# Reshaping a nanobody against a CHAD domain-containing protein

The target is a CHAD domain-containing protein from unclassified Nitrospirota.

Target sequence: MAENVVRGKSLAAVASDIADGFVYLNPLVIKDFPTDIYKDLHNQMRKLQTAIRTDKFPSHDQTAIRNRNMRLQRLHQAIVVLQNSARVKKIIL

Starting nanobody, numbered sequentially: QVQLQESGGGLVQAGGSLRLSCAASGSSISLYTTTWYRQAPGKQREWVATMNDIGFIVYASSVEGRFTLSRDNAKNTVYLQMNSLKPEDTAVYYCNLGRDGAEYWGQGTQVTVSS

Predicted complex (target, then binder):
């Protein structure tokens, strides 16, 4: 029997993994999480977006610019998923 | 009618380890999202660690790297392994099972970490 054990991380690390494309957030993963986790994950993803936006812009490095834009886009998409799931569960973010 | 029994709390020196257990009866623990909460005197209850029914695990940043959740379906029990304990980890620890809006709570187990 294969053991599919997922090693746990902090929500800040999960937000970072989402930004880097290592974790894909979907409603089935989060549906029974407590309200506190919804709020904390939302905060961590928003905080990371702010940190990325305020970091020094990597002028003249097209790979770094693309990576920055992709990280912001992945976080936005995950925030939308989390917000939609929260709305269904009547959680105020 | 799910019932939960926490155990494994106690007094430990800073840097020590404890393993908390949350044993369930009345239903299979694998059907639920399990969350450990803790509450220190005079503070609000805070979530510590969560494992959902498909095995996705998240931790509060204050315990990440030191605490590990696991589940033994044969014993119908979820464990919280707590390593590198600090005085600020002192609290009553509660196990919570959740599914589709229903919640079940244990009685709590005291963890005290001395310096």
């Amino acid at each position: 029997m294969a053991e599919n054990v997922v090693r746990g991380k902090s929500l800040a690390a999960v937000a970072s993994d989402i930004a880097d494309g290592f974790v894909y957030l979907n409603p089935l993963v989060i549906k029974d999480f407590p309200t506190d986790i919804y709020k904390d994950l939302h905060n961590q993803m928003r905080k990371l977006q702010t940190a990325i936006r305020t970091d020094k812009f990597p002028s003249h490095d097209q790979t770094a610019i693309r990576n920055r834009n992709m990280r912001l886009q992945r976080l936005h998409q995950a925030i939308v998923v989390l917000q939609n799931s929260a709305r269904v569960k009547k959680i105020i973010l | 009618q799910v019932q939960l029994q926490e155990s494994g709390g106690g007094l430990v020196q800073a840097g020590g380890s404890l393993r908390l257990s949350c044993a369930a009866s009345g239903s299979s623990i694998s059907l639920y999202t399990t969350t450990w909460y803790r509450q220190a005197p005079g503070k609000q209850r805070e979530w510590v660690a969560t494992m959902n029914d498909i095995g996705f695990i998240v931790y509060a940043s204050s315990v990440e790297g030191r605490f590990t959740l696991s589940r033994d379906n044969a014993k119908n029990t979820v464990y919280l392994q707590m390593n590198s304990l600090k005085p600020e980890d002192t609290a009553v620890y509660y196990c919570n099972l959740g599914r589709d809006g229903a919640e079940y709570w244990g009685q709590g187990t005291q963890v005290t970490v001395s310096s």

All structures and binding effects here are computed rather than measured, so they may be mistaken.

## CDR2 and the target's hydrophobic surface

Is F56P predicted to be deleterious to binding? Yes, severely. The binder's F56 rests against target V29 and F33, whereas the proline candidate cannot be placed reliably. Losing the aromatic ring and constraining the backbone may both hurt.

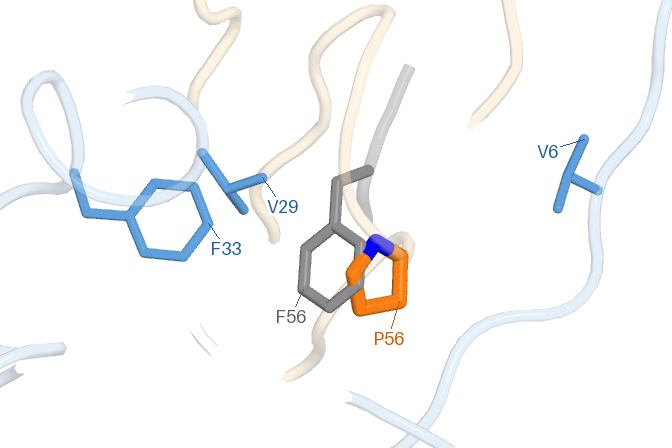
F56P near target V6, V29 and F33, with the old side chain gray, the new one orange and target residues blue. These views use one predicted model apiece and draw its polar contacts as dashes; some don't hold up in repeat predictions, and the text doesn't count them.

Is the T50L variant a stronger binder? Yes, it is predicted to be much stronger. Both side chains meet target F33 and I37, but leucine probably suits these greasy neighbors better than polar threonine. Binder Y37 gains a hydrogen bond to target D36, and binder D53 replaces D100 in a salt bridge with target K31. This candidate becomes the reference, the design to beat.

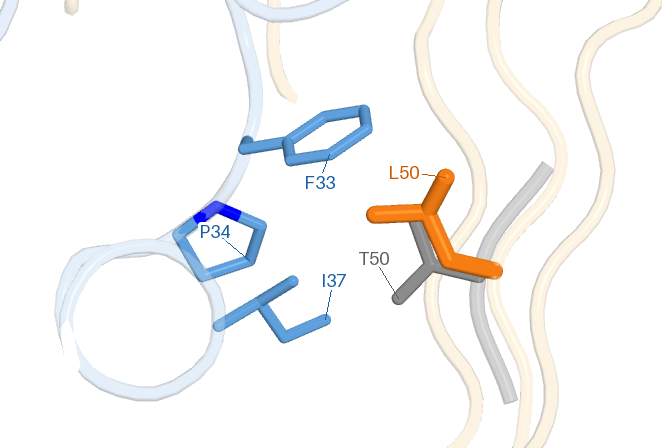
T50L beside target F33, P34 and I37.

Would G55D with F56P disrupt binding? Yes, the predicted loss is large. Binder G55 grazes target V6 and F56 meets V14, V29 and F33, but the candidate has no dependable bound structure. Proline alone was damaging earlier, so this says little about aspartate.

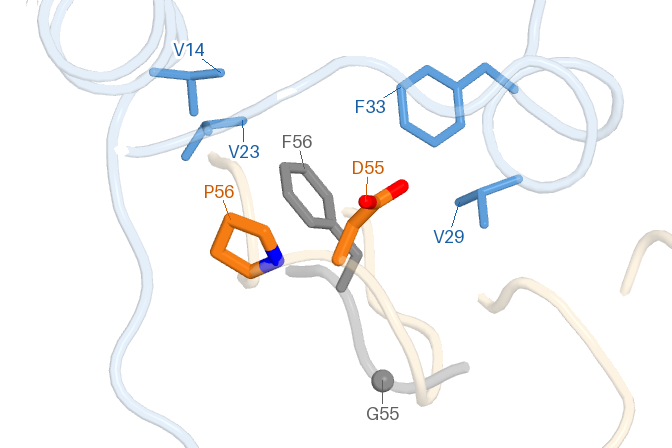
G55D and F56P near target V14, V23, V29 and F33.

## Around the target's loops

What do I57E and G98D together mean for binding? A sharp predicted reduction. Binder I57 lies against target V6 and G8, while glutamate only skims R7 through K9. The binder's new D98 sits near target D32, where like charges may repel. Either substitution could be responsible.

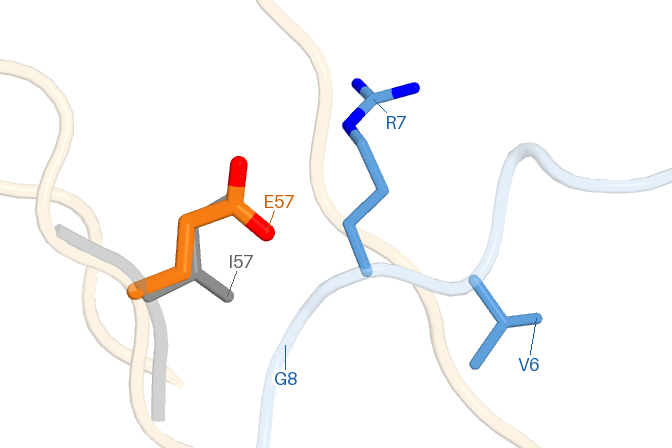
I57E beside target V6, R7 and G8.

Is R99K deleterious? No, it is predicted to be neutral. Arginine in this CDR3 position hardly reaches target D32, and lysine ends up near the similarly charged target K31 at no evident cost. The reference keeps arginine.

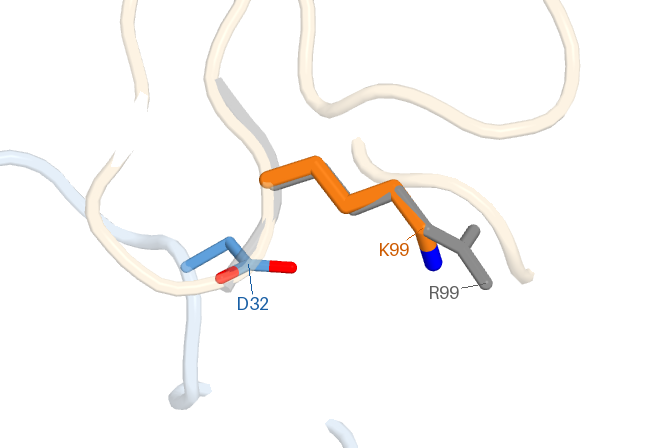
R99K near target D32.

Does N52Y with I57A make a stronger binder? No, a far weaker one is predicted. Binder N52 hydrogen-bonds to the backbone of target V29, and tyrosine trades that bond for contact with V29 and F33. Alanine at 57 keeps target V6 and adds a backbone hydrogen bond with K9, but loses G8. The binder's links to target D36 and K31 also disappear, and the two substitutions' effects cannot be separated.

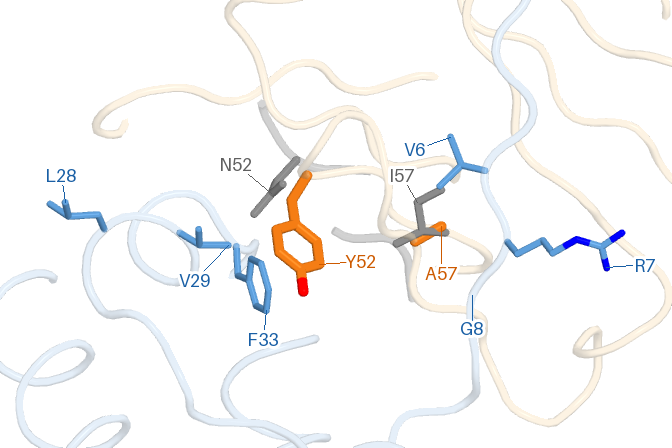
N52Y and I57A among target V6, R7, G8, L28, V29 and F33.

Would I57P disrupt binding? Yes, it is predicted to weaken it. Proline retains isoleucine's contacts with target V6 and G8 and adds R7, so the contacts alone do not explain the loss. Its rigid backbone and missing amide hydrogen may suit this loop poorly.

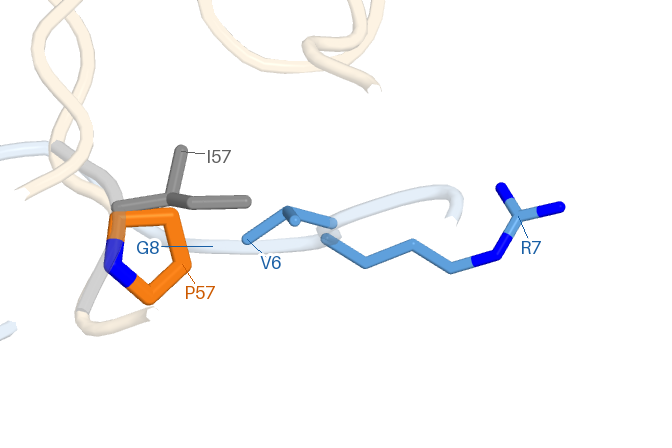
I57P against target V6, R7 and G8.

How does T33A with G98R affect binding? The prediction is enhanced binding. In CDR1, alanine preserves threonine's contact with target D32. In CDR3, glycine only brushes D32, while arginine reaches target P34. That added contact may help, though neither substitution is tested alone. Both enter the reference.

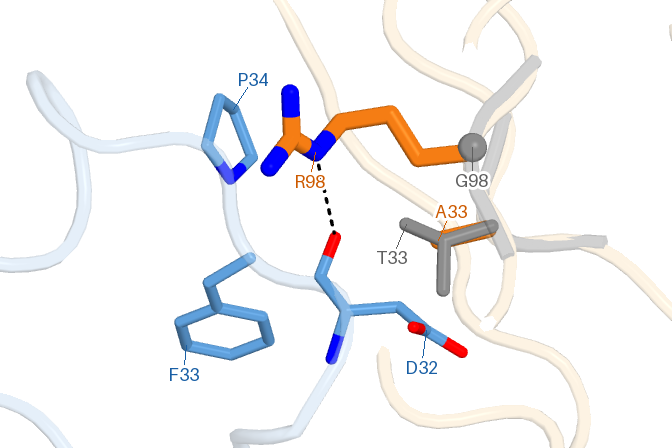
T33A and G98R beside target D32, F33 and P34.

## CDR2 and the target's N-terminal stretch

Is F56W deleterious to binding? No, it is predicted to be advantageous. Phenylalanine contacts target V14, V29 and F33. Tryptophan keeps V29, exchanges the others for V5, V6, V23 and L25, and hydrogen-bonds to the backbone of target N4.

Next door, binder I57 gains backbone hydrogen bonds with target V6 and G8, although binder E64 loses touch with K9 and S10. A broad ring bearing a hydrogen-bond donor seems well matched to hydrophobic side chains bordered by exposed backbone. W56 joins the reference.

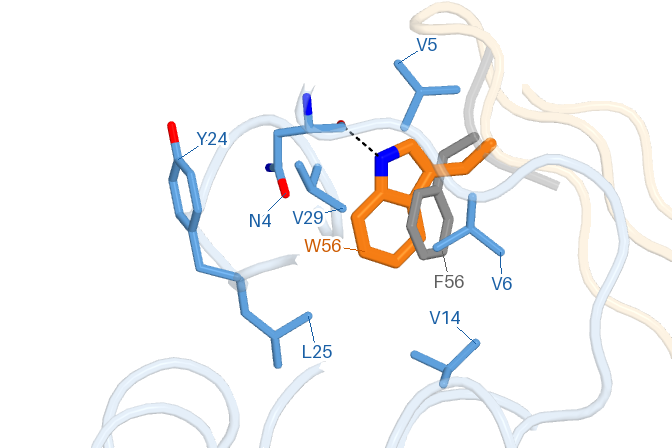
F56W among target N4, V5, V6, V14, Y24, L25 and V29.

## The target's K31 to I37 segment

Is the A33I and D53E variant a stronger binder? No, it is predicted to be much weaker. Isoleucine at 33 adds target F33 to the existing D32 contact. Glutamate at 53 loses aspartate's salt bridge with target K31 yet stays near the negative D32, and binder Y37 lets go of target D36. Crowding at 33 or uncompensated repulsion at 53 could explain the drop.

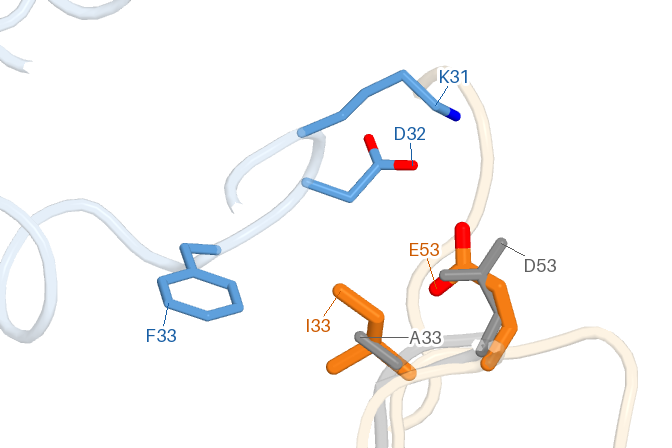
A33I and D53E near target K31, D32 and F33.

Would R98Q disrupt binding? No, predicted binding looks undisturbed. Glutamine meets target P34 just as arginine does, suggesting that a positive charge is unnecessary here. The reference retains R98.

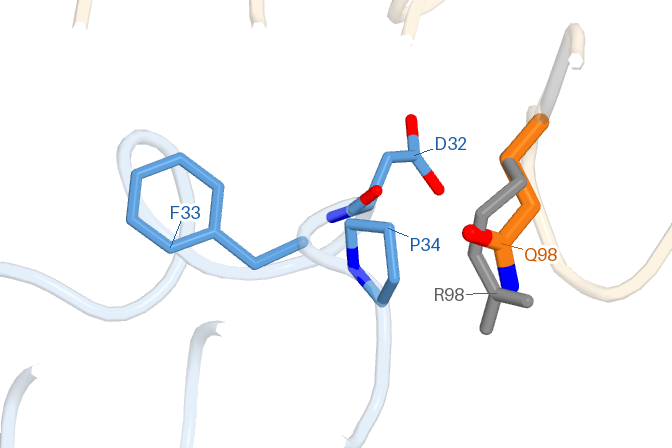
R98Q beside target D32, F33 and P34.

What is the consequence of L50Y? Reduced binding, by prediction. Tyrosine keeps leucine's contacts with target F33 and I37 and extends to D32 and P34. However, binder A33 loses target D32, and binder Y37 loses both P34 and its hydrogen bond to D36. The ring may be bulky enough to displace its neighbors.

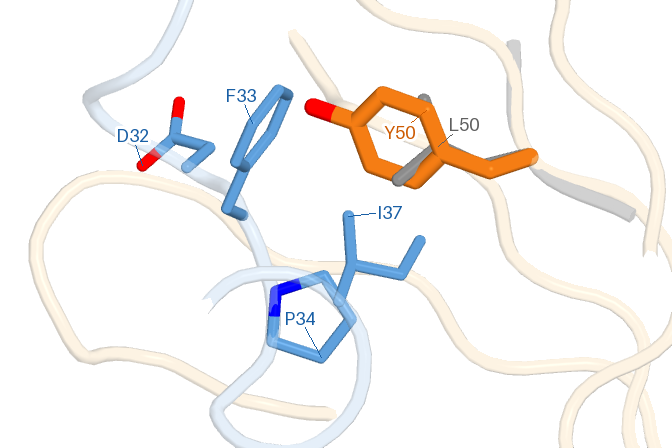
L50Y against target D32, F33, P34 and I37.

## Around target V29 and P34

Is W56M deleterious? Yes, a loss of binding is predicted. Methionine falls back to target V14, V29 and F33, the partners phenylalanine had. Tryptophan's hydrogen bond to target N4 and its reach to V5, V6, V23 and L25 go, as does binder I57's backbone bond with V6. Hydrophobicity alone apparently cannot replace the indole ring.

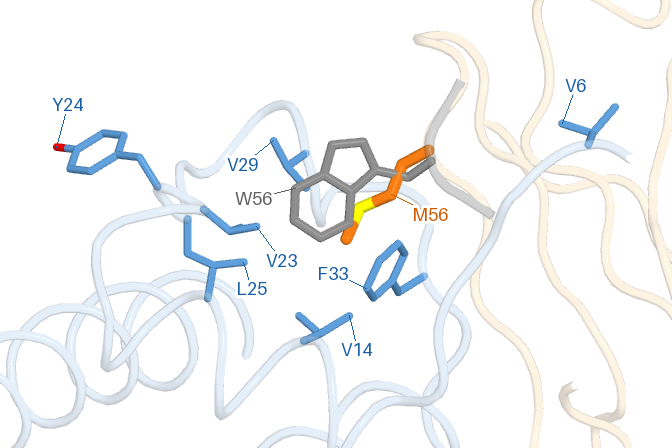
W56M among target V6, V14, V23, Y24, L25, V29 and F33.

Is the I54L variant a stronger binder? No, it is expected to bind about as well. Both isomers sit against target L28 and V29, so the branching pattern seems unimportant. The reference is unchanged.

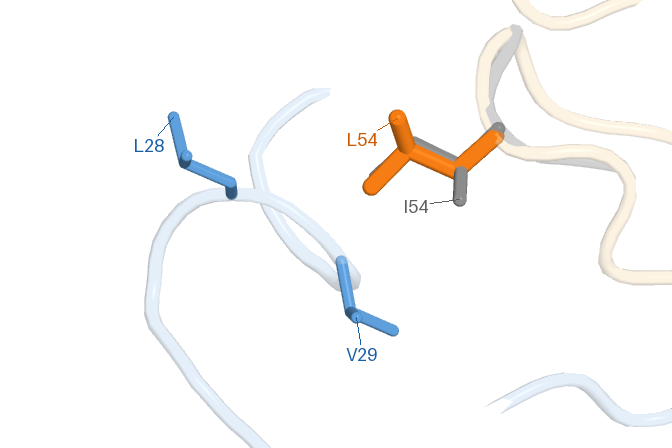
I54L beside target L28 and V29.

Would T35I disrupt binding? No, the modelled binding is much the same. Threonine lightly touches target P34 and I37, while isoleucine settles more firmly against P34. Binder A33 loses target D32, perhaps offsetting any gain, and T35 stays.

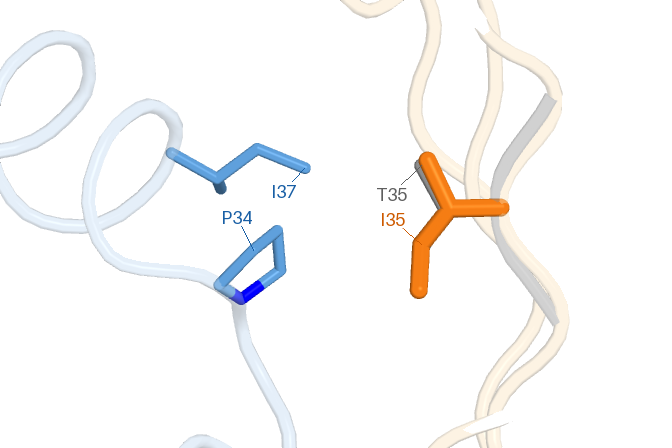
T35I near target P34 and I37.

What does I54T do to binding? It leaves predicted binding essentially unaltered. Threonine makes only glancing contact with target V5, L28 and V29, giving up isoleucine's closer fit to the latter two. Binder T35 and W56 pick up target P34 and V14 respectively, which may compensate. The reference keeps I54.

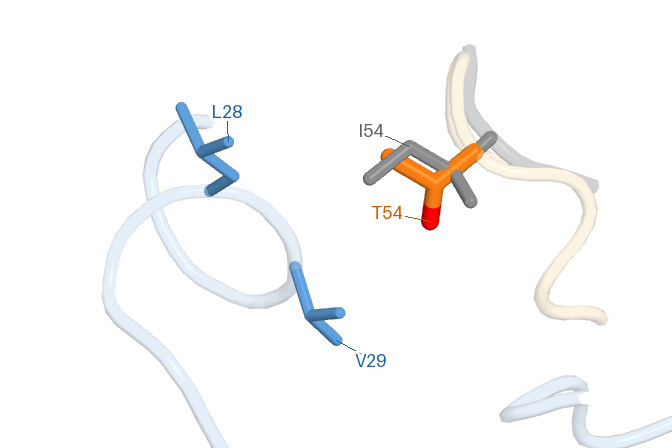
I54T beside target L28 and V29.

## What this target wants

The best design carries T33A, T50L, F56W and G98R. It is predicted to bind far better than the starting nanobody, with a confidently modelled interface.

Final sequence: QVQLQESGGGLVQAGGSLRLSCAASGSSISLYATTWYRQAPGKQREWVALMNDIGWIVYASSVEGRFTLSRDNAKNTVYLQMNSLKPEDTAVYYCNLRRDGAEYWGQGTQVTVSS

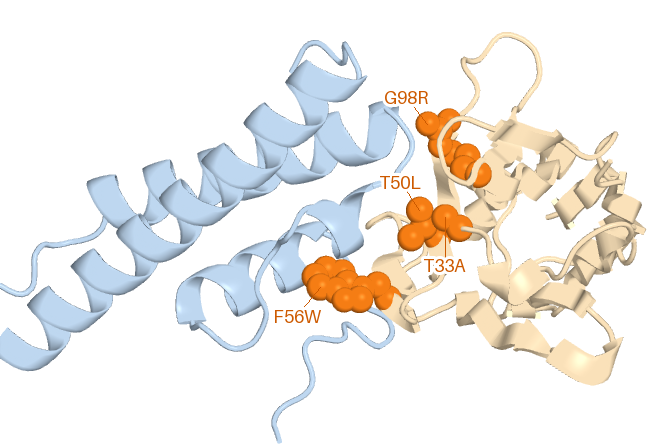
The final complex, with the target pale blue, the binder pale orange and side chains that differ from the start as orange spheres.

The predictions favor an interface centered on CDR2. Binder position 50 does best with a medium-sized aliphatic side chain against target F33 and I37, with leucine ahead of threonine and tyrosine. Position 56 does best with tryptophan, which spans target V5, V6, V23, L25 and V29 and bonds to the N4 backbone. Beside it, binder I57 and Y59 form backbone hydrogen bonds with the target's V6 to K9 loop.

The favored design also keeps its polar links: binder N52 to the backbone of target V29, binder D53 and D100 to target K31, and framework Y37 and W47 to target D36 and D40 respectively. None is tested in isolation. Alanine at binder position 33 is favored together with a long side chain at 98, where arginine or glutamine reaches target P34. Positions 35, 54 and 99 tolerate the substitutions tried.

The predictions argue against proline at binder positions 56 and 57, methionine at 56 and a bulky ring at 50. Less certainly, since the evidence comes from paired substitutions, they discourage acidic residues at 57 and 98, lengthening D53, and enlarging A33 or N52.